# Walking through antibody edits against a Sinorhizobium helix-turn-helix protein

The starting design is an antibody Fv modelled against a helix-turn-helix domain-containing protein from Sinorhizobium.

Target sequence: MRRSQADKDVDATVGTNIRRFREISGISQKKLGDAIGVTFQQVQKYESGKDRISASKLVETARALGCDLNSLFAGIEIGDVTLAFPDHSTAALKLAANFDRIASSEQRAAIVLLVAALATPKNKPQLGIGPFRHWQFRDELSRSAA

Starting design: VH: QVQLQESGPGLVKPSETLSLTCTVSGFDIDDVFIHWVRQAPGKGLEWLGVISDMRDTDYNTPFTSRLTISVDTSKNQFSLKLSSVTAADTAVYYCARNADRNNWHWGQGTLVTVSS VL: EIVLTQSPDFQSVTPKEKVTITCRASQSVSKYLHWYQQKPDQSPKLLIKHASELVSGIPSRFSGSGSGTDFTLTINSLEAEDAATYYCQQTLYKPPTFGQGTKLEIK

This is the structural model for those sequences.
Amino acid sequence: MRRSQADKDVDATVGTNIRRFREISGISQKKLGDAIGVTFQQVQKYESGKDRISASKLVETARALGCDLNSLFAGIEIGDVTLAFPDHSTAALKLAANFDRIASSEQRAAIVLLVAALATPKNKPQLGIGPFRHWQFRDELSRSAA
Amino acid sequence: QVQLQESGPGLVKPSETLSLTCTVSGFDIDDVFIHWVRQAPGKGLEWLGVISDMRDTDYNTPFTSRLTISVDTSKNQFSLKLSSVTAADTAVYYCARNADRNNWHWGQGTLVTVSS
Amino acid sequence: EIVLTQSPDFQSVTPKEKVTITCRASQSVSKYLHWYQQKPDQSPKLLIKHASELVSGIPSRFSGSGSGTDFTLTINSLEAEDAATYYCQQTLYKPPTFGQGTKLEIK
């Protein structure tokens, strides 16, 4: 079955991320191929997006490279959300995991505002009144959660 | 046993080309990433560039016009050439192999002095 | 380019004490932060890779922690042989970069 252009774009992005994290790890295409049971020519096809990589092979690839599986999807859009490399501290990840367990939407919104008010302005954009609108609008909250 | 050994001229005149070799053993030369890093006397470490398993090269931006990294597989040697050198290029030069997930193995380094 | 800022630049320490050296990245480098030891006239020696993975053959008194932007190298019960300069290195973004170094001396 032939791939759609959308499928080819996803496969190319995944391939680019495989190559990026393979190079970061210093692992040759041959060594990666040996680790996941394919030839280095097949690794080249995955990295260029010429061939689809199966989910099982993608898991084996992440394991061989020592990276998070989500890193291989960085830059892919799902609806209005673009997947990103997970680069937060352990404490930030624990905070995020607990945040969704807070039942009250008012409490979640208050925590978002408190964190924004305490955050030191560095190279990161701040939450504010500008293009992200007030937090009481659900559309603005769903956009800011991206 | 993985070994990397840098060698070079020791002294290079300004405006000339600095040429170094990294002789390697104990691994498949076609299956590695080789990095070059330098350290000016009393200073920190500065990454220069890399040659990949696919023989692609990538250079630190300040060096893109002056730096060439290459390999001679028949001699088990990687080479660095840096053209138009000045006194600012005086440093100890290292080659390093990335040995599986950022376990770098470094050579002993070789001092190159740029002086008239 | 990612700037790595170490603290302190210099520390004089009594043997057997605990030593802490920090590295702060200008943006997140996830776990791709490594620690090196360098003695005079020697090449850098890898101690810790990926923030907290102790390299084979390195004494267990060395440990690393952190993720993202803030990282720590700890030496529990300092030995005289640990007098050296320590560097952090990030490898997530091109170019790979090093911290300015922390020189550690024994009193």
């Amino acid at each position: 079955m032939r791939r759609s252009q959308a499928d080819k774009d996803v496969d190319a992005t995944v391939g680019t991320n495989i190559r990026r994290f393979r190079e970061i790890s210093g692992i040759s295409q041959k060594k990666l191929g040996d680790a996941i049971g394919v030839t280095f020519q097949q690794v080249q096809k995955y990295e260029s997006g010429k061939d689809r990589i199966s989910a099982s092979k993608l898991v084996e690839t992440a394991r061989a490279l020592g990276c998070d599986l989500n890193s291989l999807f960085a830059g892919i859009e799902i609806g209005d959300v673009t997947l990103a490399f997970p680069d937060h501290s352990t404490a930030a990840l624990k905070l995020a995991a607990n945040f969704d367990r807070i039942a009250s939407s008012e409490q979640r919104a208050a925590i978002v505002l408190l964190v924004a008010a305490l955050a030191t302005p560095k190279n990161k954009p701040q939450l504010g009144i500008g293009p992200f609108r007030h937090w009481q609008f659900r559309d603005e909250l769903s956009r800011s959660a991206a | 046993q993985v070994q990397l050994q840098e060698s070079g001229p020791g002294l290079v005149k300004p405006s000339e080309t600095l040429s170094l070799t990294c002789t390697v053993s104990g691994f498949d030369i076609d299956d590695v990433f080789i990095h070059w890093v330098r350290q000016a006397p009393g200073k920190g470490l500065e990454w220069l560039g890399v040659i990949s398993d696919m023989r692609d090269t990538d250079y630190n931006t300040p060096f893109t016009s002056r730096l060439t990294i290459s390999v001679d597989t028949s001699k088990n040697q990687f080479s660095l050439k840096l053209s138009s050198v000045t006194a600012a290029d005086t440093a100890v030069y290292y080659c390093a192999r990335n040995a599986d997930r950022n376990n770098w193995h470094w050579g002993q380094g070789t001092l190159v002095t740029v002086s008239s | 380019e990612i700037v790595l800022t170490q603290s302190p630049d210099f520390q004089s320490v009594t043997p057997k004490e605990k030593v802490t050296i920090t590295c702060r990245a200008s943006q997140s480098v996830s776990k791709y932060l490594h620690w090196y030891q360098q003695k005079p006239d020697q090449s850098p020696k890898l101690l810790i890779k990926h923030a907290s993975e102790l390299v084979s053959g390195i004494p267990s008194r060395f440990s690393g922690s952190g993720s993202g932007t803030d990282f720590t190298l700890t030496i529990n019960s300092l030995e005289a042989e640990d007098a050296a300069t320590y560097y952090c290195q990030q490898t997530l973004y091109k170019p790979p970069t090093f911290g300015q170094g922390t020189k550690l001396e024994i009193k």

Numbering runs sequentially along each chain, without an antibody numbering scheme. All structures and binding outcomes here are computed, not measured.

The antibody sits across two target helices and their connecting loop. Heavy-chain Phe33 rests on target Glu23, Gly26 and Ile27, while heavy-chain Asp53 forms a salt bridge with target Arg22. Heavy-chain Arg101 and Asn102 hydrogen-bond to the backbone of target Ser25. Light-chain Tyr32 and Leu92 together cover a hydrophobic patch of target Phe21, Ile24 and Phe85.

Each round edits the best design so far, called the parent sequence.

## Round 1: heavy-chain M54L

With M54L, the antibody is predicted to bind more strongly. In CDR-H2, methionine touches target Arg19 and Gln29, whereas leucine keeps only Gln29. Its compact, branched shape may fit better, though the contacts do not settle this. The edit is kept.

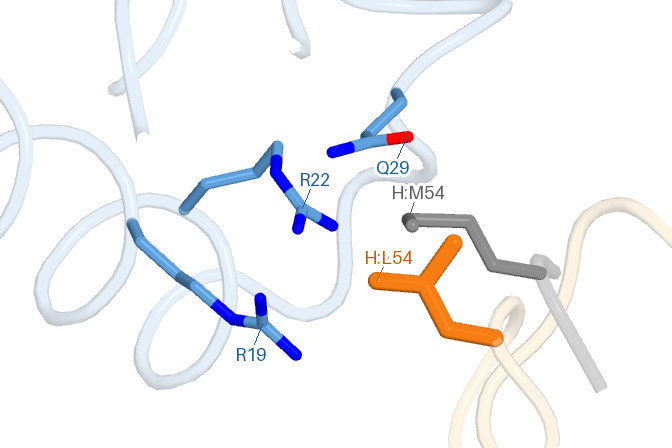
Heavy-chain M54L, with the old side chain gray, the new one orange, and target Arg19, Arg22 and Gln29 blue. In every panel, a dashed line is a polar contact in that particular model; the text goes by what most predictions agree on, which may be fewer bonds.

## Round 2: light-chain Y32M

Modelling Y32M suggests far poorer binding. The CDR-L1 tyrosine lies against target Phe21 and Ile24, but methionine reaches only Ile24, and neighbouring contacts with target Phe85 and Gly66 disappear. A broad ring probably covers this patch better than a flexible chain. Tyrosine stays.

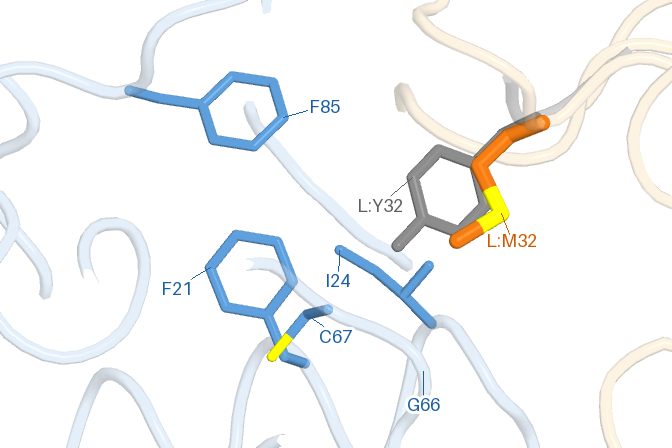
Light-chain Y32M beside target Phe21, Ile24 and Phe85.

## Round 3: heavy-chain L54N

The computed interface for L54N is worse than that of the parent sequence. Asparagine gives up leucine's packing against target Gln29 and only grazes Arg19, suggesting that a small polar group fills this space poorly. Leucine stays.

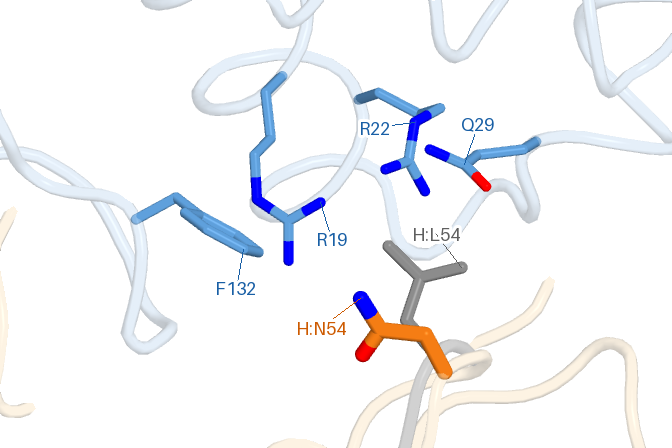
Heavy-chain L54N near target Arg19, Arg22 and Gln29.

## Round 4: heavy-chain F33K + R101S

If edited by F33K + R101S, the antibody is expected to bind far less strongly. Beforehand, phenylalanine covers target Glu23, Gly26 and Ile27, and arginine contacts target Ser25 and Ile27. The variant cannot be placed reliably, and neither edit can be blamed alone. Both are dropped.

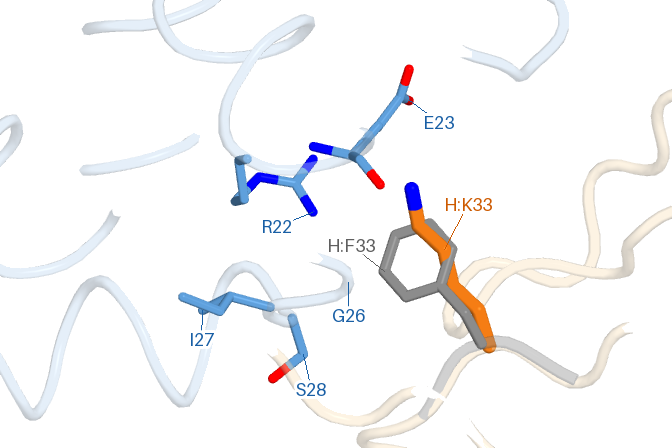
Heavy-chain F33K laid onto the parent's pose, with target Glu23, Gly26 and Ile27.

## Round 5: heavy-chain L54K

Modelling L54K points to poorer binding. Lysine touches target Gln29 as leucine does, so that contact alone is not enough. A positive charge near target Arg19 and Arg22 may be the cost. Leucine again stays.

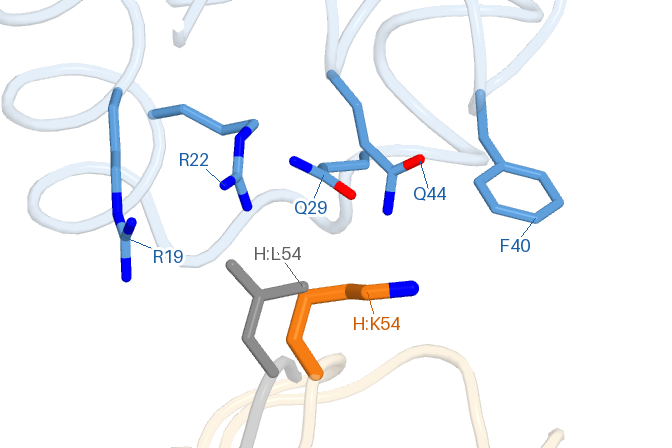
Heavy-chain L54K with target Arg19, Arg22 and Gln29.

## Round 6: heavy-chain N102I

The predicted interface for N102I is far worse than the parent's. In CDR-H3, asparagine hydrogen-bonds to the backbone of target Ile24 and Ser25. Isoleucine merely leans on Ile24, and the pose shifts. New hydrogen bonds elsewhere apparently cannot replace this polar anchor, and the edit is dropped.

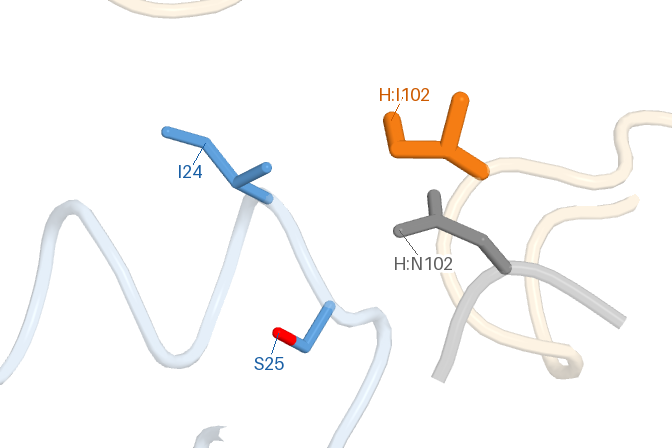
Heavy-chain N102I beside target Ile24 and Ser25.

## Round 7: heavy-chain D53S

With D53S, binding is predicted to be much weaker. Aspartate pairs with target Arg22, touches Ser28 and hydrogen-bonds to the Gln29 backbone. With serine, no dependable pose emerges, plausibly because a short, neutral side chain cannot supply the salt bridge. Aspartate stays.

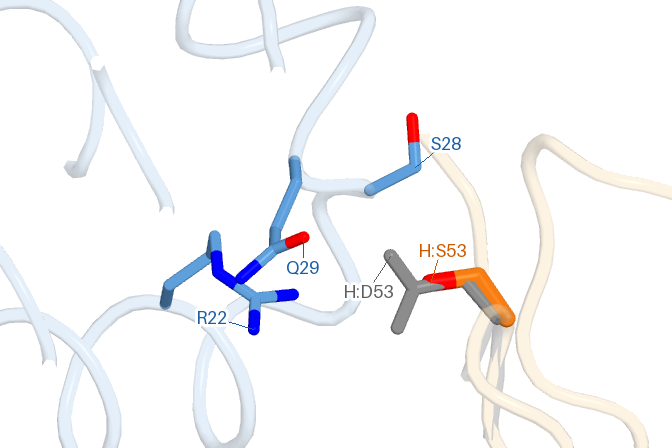
Heavy-chain D53S laid onto the parent's pose, with target Arg22, Ser28 and Gln29.

## Round 8: heavy-chain D58Y

Modelling D58Y suggests better binding. Aspartate contacts target Gly130, whereas tyrosine hydrogen-bonds to target Arg19 and Glu23. The antibody shifts, gaining hydrogen bonds to target Arg20 and Ile24 while losing one to Asp87. Removing a negative charge near Glu23 may contribute. The edit joins the parent sequence.

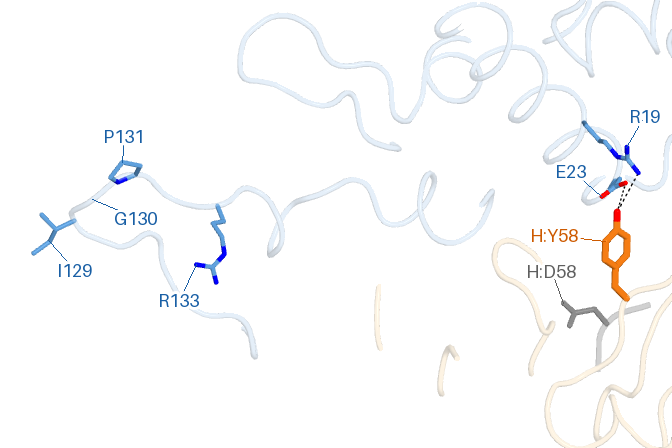
Heavy-chain D58Y with target Arg19, Glu23 and Gly130.

## Round 9: heavy-chain F33R

The computed interface for F33R falls far below the parent's. Of phenylalanine's contacts with target Glu23, Gly26 and Ile27, arginine retains only Gly26, and it brings positive charge close to target Arg22. Repulsion and lost packing probably explain the accompanying change of pose. Phenylalanine stays.

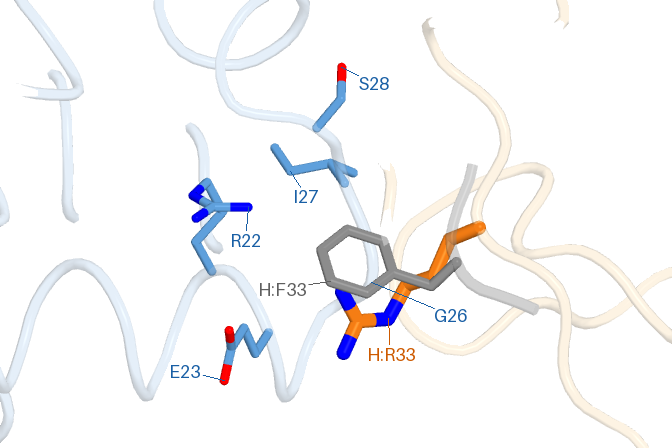
Heavy-chain F33R near target Arg22, Glu23, Gly26 and Ile27.

## Round 10: heavy-chain F33V + light-chain Y93R

Given F33V + Y93R, the antibody is expected to bind much less strongly. In the parent, phenylalanine covers the target loop, while tyrosine only brushes target Arg20. The variant has no trustworthy placement. Losing the phenylalanine ring is a plausible cause, but the edits are not tested separately. Neither is kept.

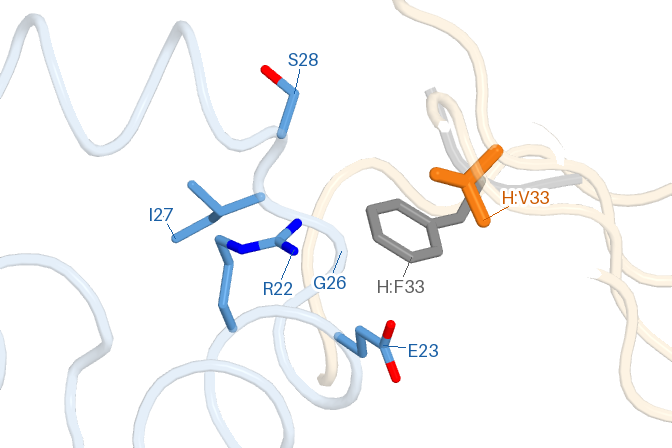
Heavy-chain F33V laid onto the parent's pose, with target Glu23, Gly26 and Ile27.

## Round 11: light-chain Q27N

Modelling Q27N suggests essentially unchanged binding. Glutamine has no consistent partner, while asparagine meets target Pro125 in a shifted pose. Gains may be offset by losses, including the salt bridge from light-chain Lys94 to target Glu23. The parent sequence stands.

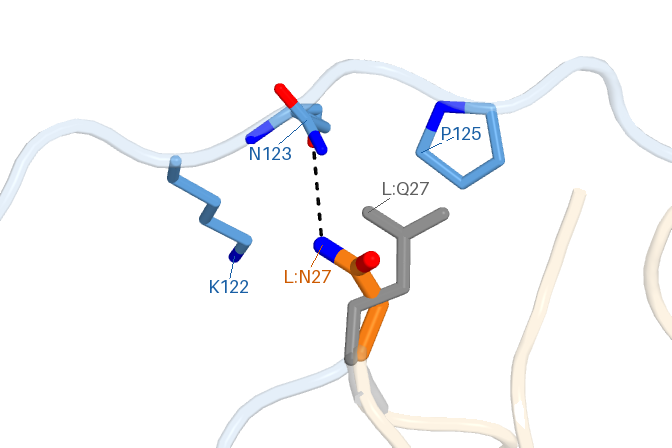
Light-chain Q27N near target Lys122, Asn123 and Pro125, with the old binder laid onto the new pose.

## Round 12: light-chain S28T

The predicted interface for S28T roughly equals the parent's. Serine skims target Asp87, and threonine, with its extra methyl group, packs against it. That added contact seems to matter little, and serine stays.

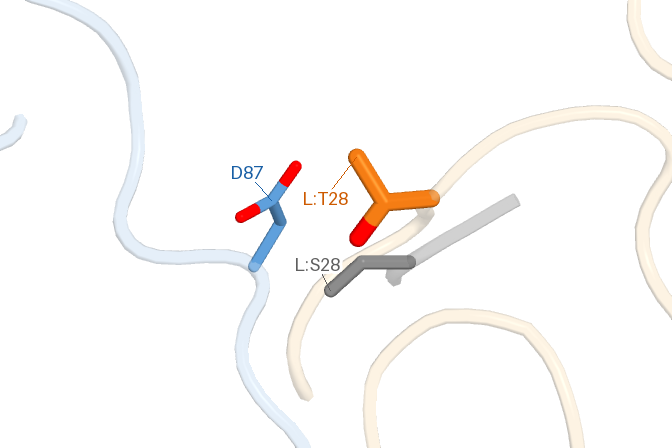
Light-chain S28T beside target Asp87.

## Round 13: heavy-chain Y58H

With Y58H, the antibody is predicted to bind about as strongly. Histidine loses tyrosine's hydrogen bonds to target Arg19 and Glu23 and finds no lasting replacement. The gain from D58Y may therefore owe more to removing aspartate than to those bonds. Tyrosine is retained.

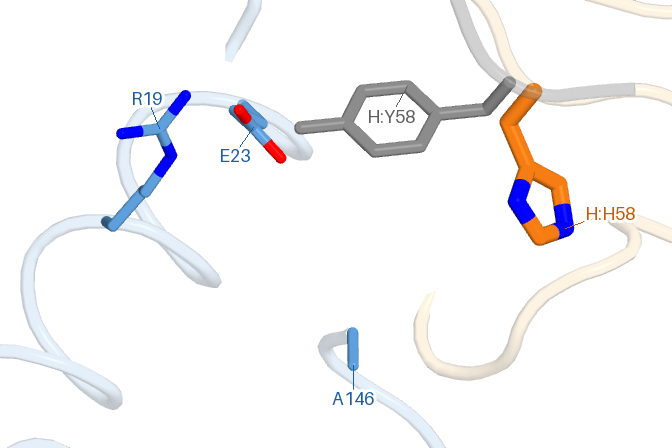
Heavy-chain Y58H with target Arg19 and Glu23.

## Round 14: light-chain T91I + L92F

Modelling T91I + L92F indicates better binding. In CDR-L3, isoleucine settles against target Ile24, which threonine hardly reaches. Phenylalanine preserves leucine's contacts with target Phe21 and Phe85 and its backbone hydrogen bond to Arg20. Elsewhere, heavy-chain Asp100 gains a salt bridge to target Lys31. Fuller hydrophobic coverage may explain the result, though neither edit can be credited alone. Both are kept.

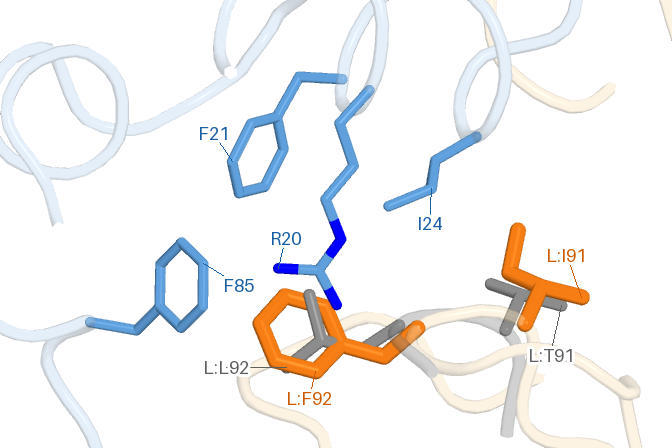
Light-chain T91I + L92F with target Arg20, Phe21, Ile24 and Phe85.

## Round 15: light-chain Y93F

The computed interface for Y93F is about level with the parent's. Either ring makes only glancing contact with target Arg20, so the hydroxyl appears dispensable. The edit is not carried forward.

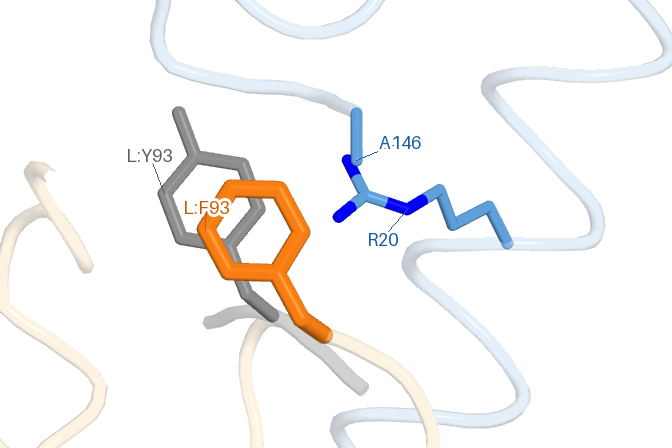
Light-chain Y93F near target Arg20 and Ala146.

## The resulting design

The best design combines heavy-chain M54L + D58Y with light-chain T91I + L92F. Its interface is confidently modelled, and its predicted binding is far better than that of the starting design.

Final design: VH: QVQLQESGPGLVKPSETLSLTCTVSGFDIDDVFIHWVRQAPGKGLEWLGVISDLRDTYYNTPFTSRLTISVDTSKNQFSLKLSSVTAADTAVYYCARNADRNNWHWGQGTLVTVSS VL: EIVLTQSPDFQSVTPKEKVTITCRASQSVSKYLHWYQQKPDQSPKLLIKHASELVSGIPSRFSGSGSGTDFTLTINSLEAEDAATYYCQQIFYKPPTFGQGTKLEIK

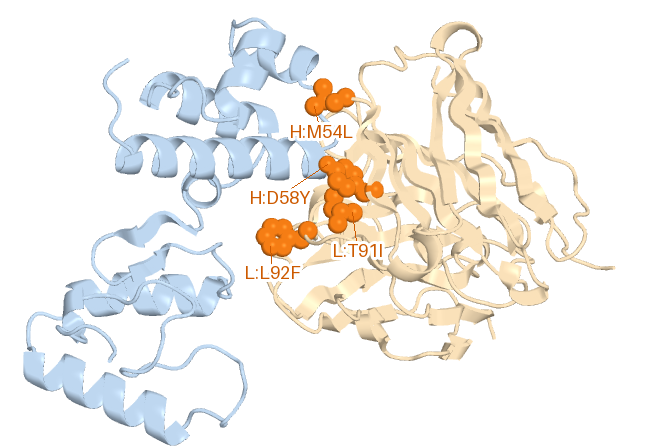
The whole final complex, with the target pale blue, the binder pale orange, and side chains that differ from the start as orange spheres.

## What this target wants

Around the target's Arg22 to Gln29 stretch, the predictions favor an aromatic ring at heavy-chain 33, an acidic side chain at 53 and a hydrogen-bonding asparagine at 102. Heavy-chain 54 does best with compact, nonpolar leucine, and 58 with tyrosine or histidine. Over target Phe21, Ile24 and Phe85, they favor light-chain Tyr32 and the hydrophobic pair Ile91 and Phe92. Light-chain 27, 28 and 93 tolerate conservative edits without benefit.

The predictions argue against positive charge at heavy-chain 33 or 54, near the target's arginines, and against asparagine at 54 or aspartate at 58. They also warn against trading away the light-chain Tyr32 ring or the polar anchors at heavy-chain Asp53 and Asn102.